# Mutational analysis of a nanobody designed against a HicB family antitoxin

The nanobody covered a patch of strands, adjoining loops and one side of a helix on a Lactobacillaceae HicB family antitoxin, from a type II toxin-antitoxin system. This surface combined aromatic and aliphatic side chains with acidic groups and exposed backbone.

Target sequence: MKQDIVTYPVILTEYNDELGHYYVVTSPNIKGLVTDGETITEALFNVKDAIATMLIGIKYPKVQDPRKWRLEKDQQTSWVTVNMTK

Starting nanobody (VHH): QVQLQESGGGLVQAGGSLRLSCAASGSISSIRLMGWYRQAPGKEREFVATIYGPDIIFYADSVKGRFTISRDNAKNTVYLQMNSLKPEDTAVYYCAVGYRRYDVYSDDADYWGQGTQVTVSS

Here is the predicted structure of the unmutated complex.
Amino acid sequence: MKQDIVTYPVILTEYNDELGHYYVVTSPNIKGLVTDGETITEALFNVKDAIATMLIGIKYPKVQDPRKWRLEKDQQTSWVTVNMTK
Amino acid sequence: QVQLQESGGGLVQAGGSLRLSCAASGSISSIRLMGWYRQAPGKEREFVATIYGPDIIFYADSVKGRFTISRDNAKNTVYLQMNSLKPEDTAVYYCAVGYRRYDVYSDDADYWGQGTQVTVSS
Repeated sequence: MKQDIVTYPVILTEYNDELGHYYVVTSPNIKGLVTDGETITEALFNVKDAIATMLIGIKYPKVQDPRKWRLEKDQQTSWVTVNMTK
Repeated sequence: QVQLQESGGGLVQAGGSLRLSCAASGSISSIRLMGWYRQAPGKEREFVATIYGPDIIFYADSVKGRFTISRDNAKNTVYLQMNSLKPEDTAVYYCAVGYRRYDVYSDDADYWGQGTQVTVSS
């Protein structure tokens, strides 16, 4: 049994506008990562899938410290654990 | 079905500016991701800029500081203000939209426009 589990910090940004009520997930730790969900649970579920897909075939980025990130209003951080085991 | 209509392309001298627009119409709902890609002759289509929601913005390094993306969500329209244009910016510029996306650098959008030609002469 060979497990490949990684954990990365992400930023959730909350929106309530003409496009609805939703959360967009990004990460300074993973360049180009973006997805969304209409709940925090959905957004975090989608970002786990997104991270798994983006990391296929590359060297995993070094995990950053999200306490060093400057957050805007309506932003919060979360840690997401992604199972890369094939 | 979604139709995308680009406008604003043309011929301009190096150092000049152009403003591209792309309006989405048809069976649209809340389109959260809109963006611009470009393809020069003999090259693969490449990422230029995207905007996710009202203000989550990504740029290619080659255009950062010169190009500005914005959107009008009420009109489902995205704009690309292109300043300090260079001959290397010559390409067909495509509008793209998506409903769910997780890698802005891929050219895997759900709908694409027909493209608008931008030609920058020296």

All structures and binding outcomes were computed, and none came from experiment. Residues were numbered sequentially along each chain, without an antibody numbering scheme. Each variant was built on and compared with the best design so far, termed the reference.

## 1. G53R and R101G

The double mutant G53R/R101G scored above the starting design and became the reference. In CDR2, G53 had only grazed target L19 and Y22, whereas arginine packed against both and formed a salt bridge with target D36. CDR3 position 101 stayed marginal to the interface. Binder P54 and R100 gained contacts with target Y22 and N46, respectively, while binder R32 lost target L19, Y22 and E38. Arginine's reach and charge plausibly suited this acidic patch, but neither mutation was tested alone.

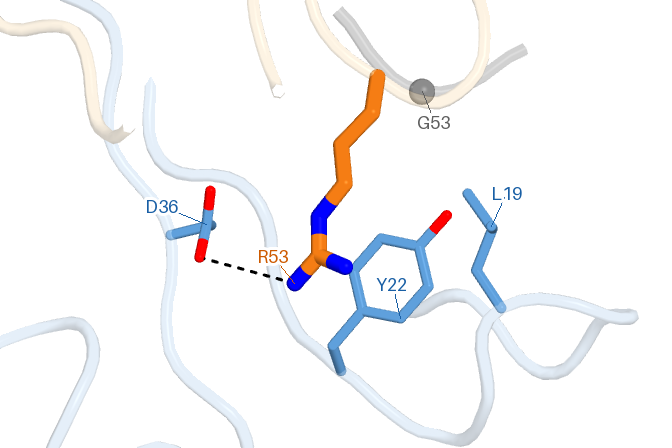
G53R beside target L19, Y22 and D36, with the old side chain gray, the new one orange and target residues blue. In every panel, a dashed line is a polar contact in that particular model; some don't hold up in repeat predictions, and the text doesn't count them.

## 2. D55E and Y102F

With D55E and Y102F, predicted affinity was far lower. D55 in CDR2 had made no steady contact, while Y102 in CDR3 had formed a backbone hydrogen bond with target V34 and packed against target A50. The variant could not be placed reliably on the target, and the loss could not be assigned to either mutation.

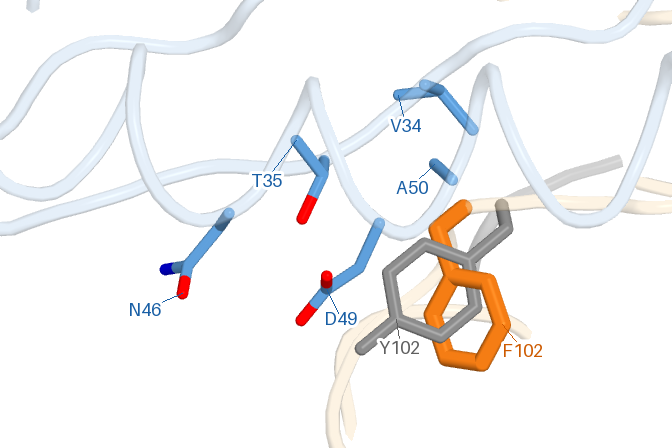
Y102F with target V34, T35, N46, D49 and A50.

## 3. Y52W

Y52W underperformed the reference in silico by a wide margin. The CDR2 tyrosine had rested against target V24, V34, T35 and D36 and hydrogen-bonded to the last. No dependable complex emerged with tryptophan, whose larger ring probably could not reproduce this combination of fit and hydrogen bonding.

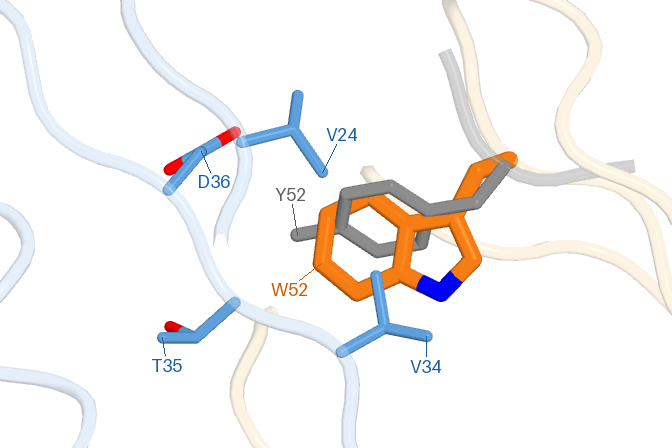
Y52W with target V24, V34, T35 and D36.

## 4. Y105E

Y105E was expected to reduce affinity. The CDR3 tyrosine had lain against target loop residues K31 and G32, but glutamate only brushed the lysine and formed no salt bridge despite its opposite charge. Binder R53 also lost contact with target L19, and binder R100 with target N46, so the cost may have arisen partly elsewhere.

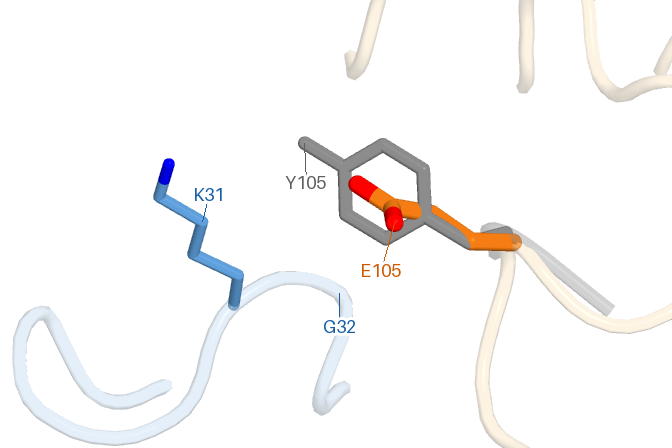
Y105E beside target K31 and G32.

## 5. Y52P

The Y52P variant scored far below the reference and had no well-defined binding mode. Proline offered neither the aromatic ring that had covered target V24 and V34 nor a hydrogen-bond donor for target D36, and it may also have distorted the CDR2 backbone.

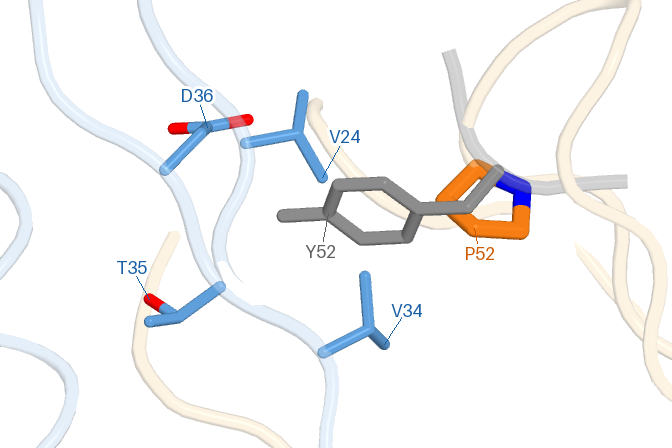
Y52P with target V24, V34, T35 and D36.

## 6. Y102W

Predicted affinity was lower for Y102W. Tryptophan still packed against target A50, but the backbone hydrogen bond to target V34 disappeared, as did contacts from binder P54 to target Y22 and from binder R100 to target N46. The indole may have pushed CDR3 out of alignment with the target backbone.

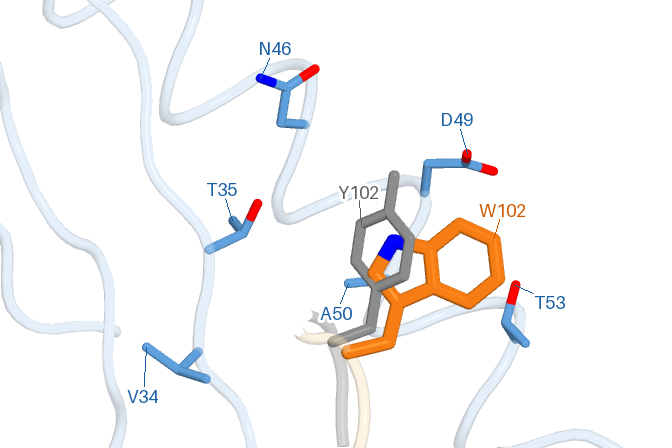
Y102W among target V34, T35, N46, D49, A50 and T53.

## 7. Y102I

Y102I strongly underperformed in silico. No credible complex remained in which to assess the former contacts with target V34 and A50. Isoleucine branches close to the backbone and might have hindered pairing with target V34, although this remained conjecture.

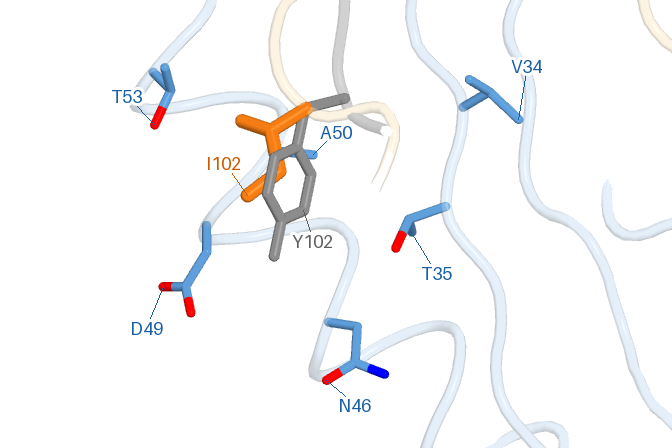
Y102I among target V34, T35, N46, D49, A50 and T53.

## 8. Y105W

The Y105W mutation scored below the reference. Tryptophan packed against target K31 and G32, as tyrosine had, so the contacts did not explain the decline.

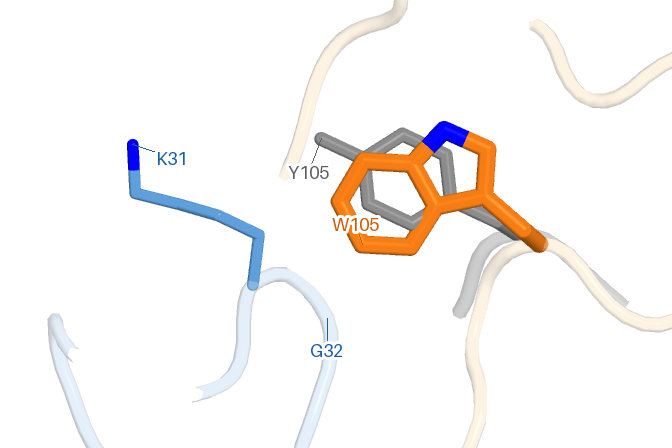
Y105W beside target K31 and G32.

## 9. I56T

I56T outperformed the reference in silico and was carried forward. The CDR2 isoleucine had packed against target Y15 and V24, whereas threonine only skimmed these and target T26. Binder D55 gained a hydrogen bond to target Y15, while binder R53 lost its packing with target Y22 and its salt bridge with target D36. A smaller, polar side chain may have let its neighbour approach the hydroxyl of target Y15.

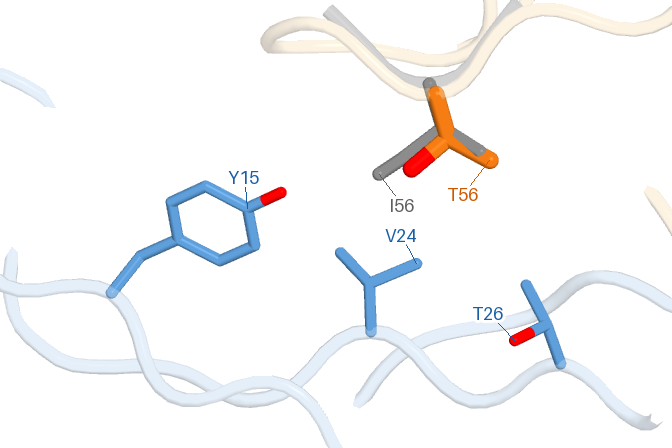
I56T with target Y15, V24 and T26.

## 10. D108N

D108N left predicted affinity essentially unchanged and was not retained. Neither side chain at this CDR3 position engaged the target steadily, which probably made the charge unimportant. Binder Y102 gained contact with target T53, without evident benefit.

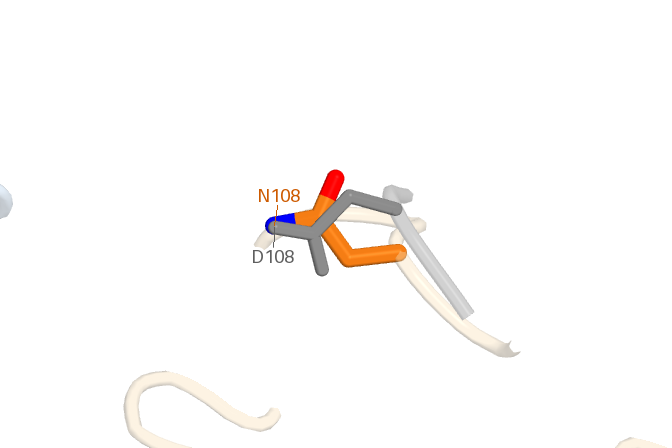
D108N, with no target residue near enough to be drawn.

## 11. Y105E

Repeated on the reference containing T56, Y105E scored about level with it and was not kept. Packing against target K31 and G32 again gave way to glancing contact, but this time nothing was lost elsewhere. The value of the tyrosine therefore appeared to depend on the surrounding interface.

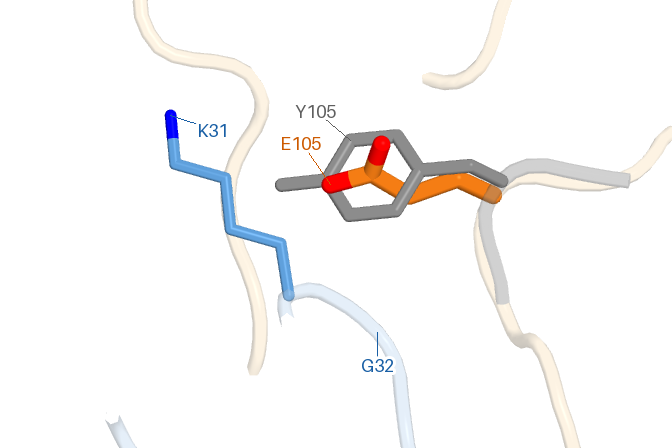
Y105E with target K31 and G32.

## 12. Y52R

Y52R was expected to reduce affinity greatly. Although arginine could in principle pair with target D36, no reliable bound arrangement was found. A flexible, charged chain apparently could not replace a ring that both covered the target valines and positioned a hydroxyl.

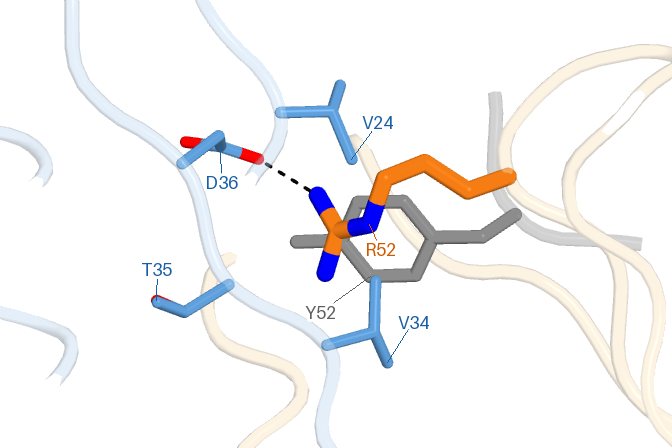
Y52R with target V24, V34, T35 and D36.

## 13. Y102G

Predicted affinity was higher with Y102G, which became part of the reference. Glycine preserved the backbone hydrogen bond to target V34, by then the tyrosine's only steady contact. Binder R32 lost its packing against target D36, and binder R100 its salt bridge to that residue. The position seemed to contribute through its backbone, which glycine may have allowed to settle more easily, but no new contact accounted for the gain.

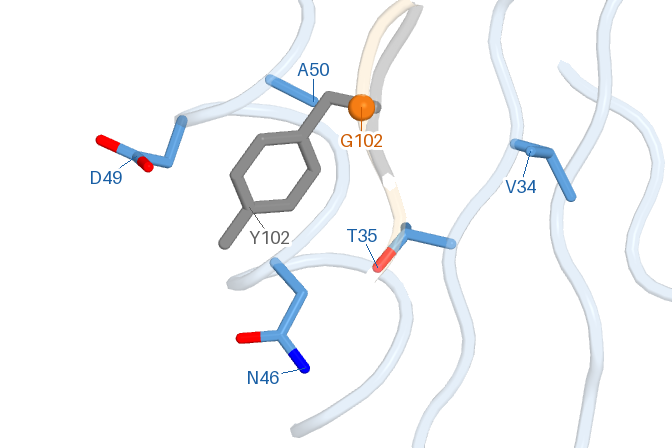
Y102G with target V34, T35, N46, D49 and A50.

## 14. I28T

I28T performed on a par with the reference in silico and was not adopted. This CDR1 position made no persistent target contact before or after mutation, consistent with its tolerance of a more polar residue.

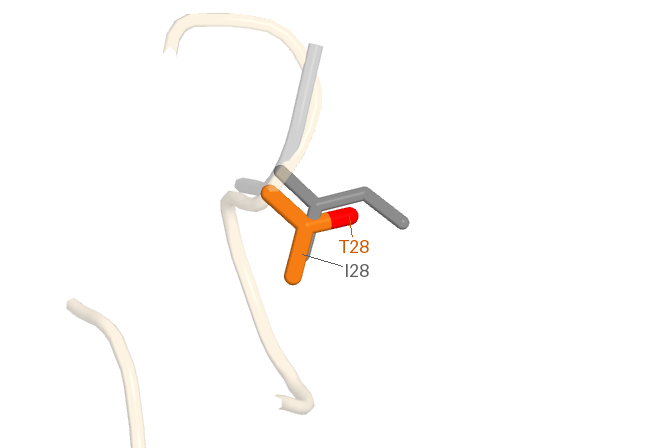
I28T, with no target residue close enough to show.

## 15. Y52L

For Y52L, predicted affinity was much lower, and the nanobody's placement became uncertain. Leucine was hydrophobic but lacked the flat ring and the hydroxyl that could bond to target D36, suggesting that hydrophobicity alone was insufficient here.

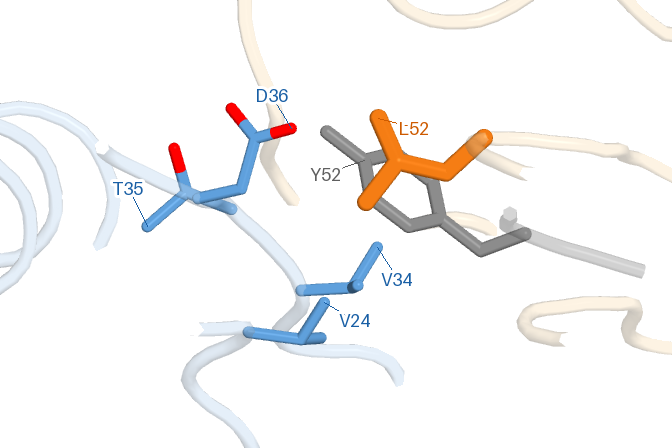
Y52L with target V24, V34, T35 and D36.

## 16. F58V

F58V scored far below the reference. The CDR2 phenylalanine had packed against target G32 and V34, and the variant yielded no convincing complex. Valine was probably too short to cover the surface left open by the target glycine.

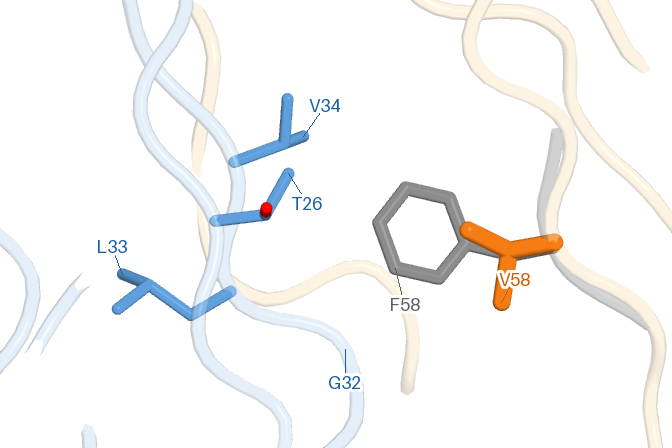
F58V laid onto the earlier design's pose, with target T26, G32, L33 and V34.

## 17. P54R

P54R was expected to enhance affinity and was retained. The CDR2 proline had contacted target Y15 and Y22, whereas arginine packed against target Y15 and D17 and formed a salt bridge with the aspartate. Target Y15 also gained packing from binder D55 and a hydrogen bond from binder T56. Binder R53 took over contact with target V24 from binder Y52 and left target L19. Charge pairing with the acidic loop was a likely contributor.

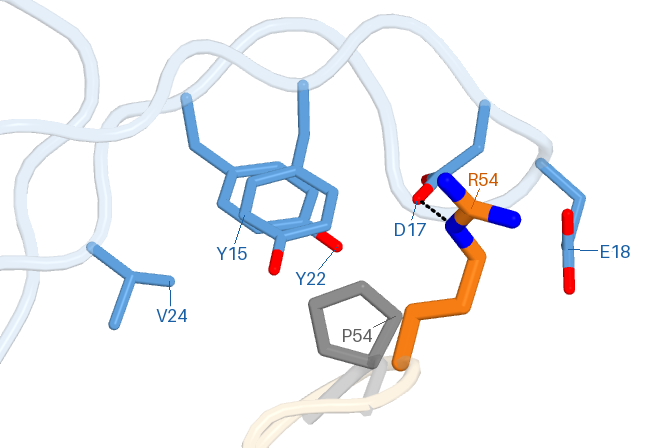
P54R with target Y15, D17, E18, Y22 and V24.

## Final design and preferences of the site

The best design combined G53R, P54R, I56T, R101G and Y102G. It scored far above the starting nanobody, and its interface was predicted with confidence.

Final sequence: QVQLQESGGGLVQAGGSLRLSCAASGSISSIRLMGWYRQAPGKEREFVATIYRRDTIFYADSVKGRFTISRDNAKNTVYLQMNSLKPEDTAVYYCAVGYRGGDVYSDDADYWGQGTQVTVSS

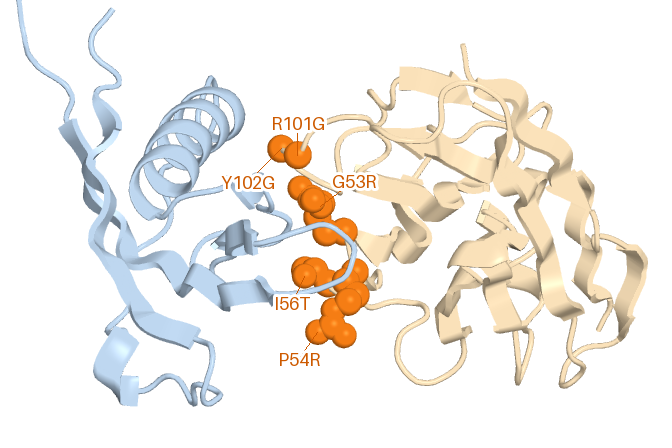
The final complex, with the target pale blue, the binder pale orange and side chains differing from the start as orange spheres.

The predictions favored an aromatic core in CDR2, with binder Y52 against target V34, T35 and D36, and binder F58 over target G32 and V34. Around it they favored arginines at binder positions 53 and 54, paired in the final model with target D36 and D17, although G53R was never separated from R101G. Small, polar T56 joined binder D55 in hydrogen bonding to target Y15.

In CDR3, binder G102 and V104 paired through their backbones with target V34 and G32, while binder D103 contacted target M54. Glycine was preferred at binder position 102, and neither replacement surpassed tyrosine at 105. The predictions argued against replacing binder Y52, shortening binder F58 to valine, or placing isoleucine or tryptophan at position 102.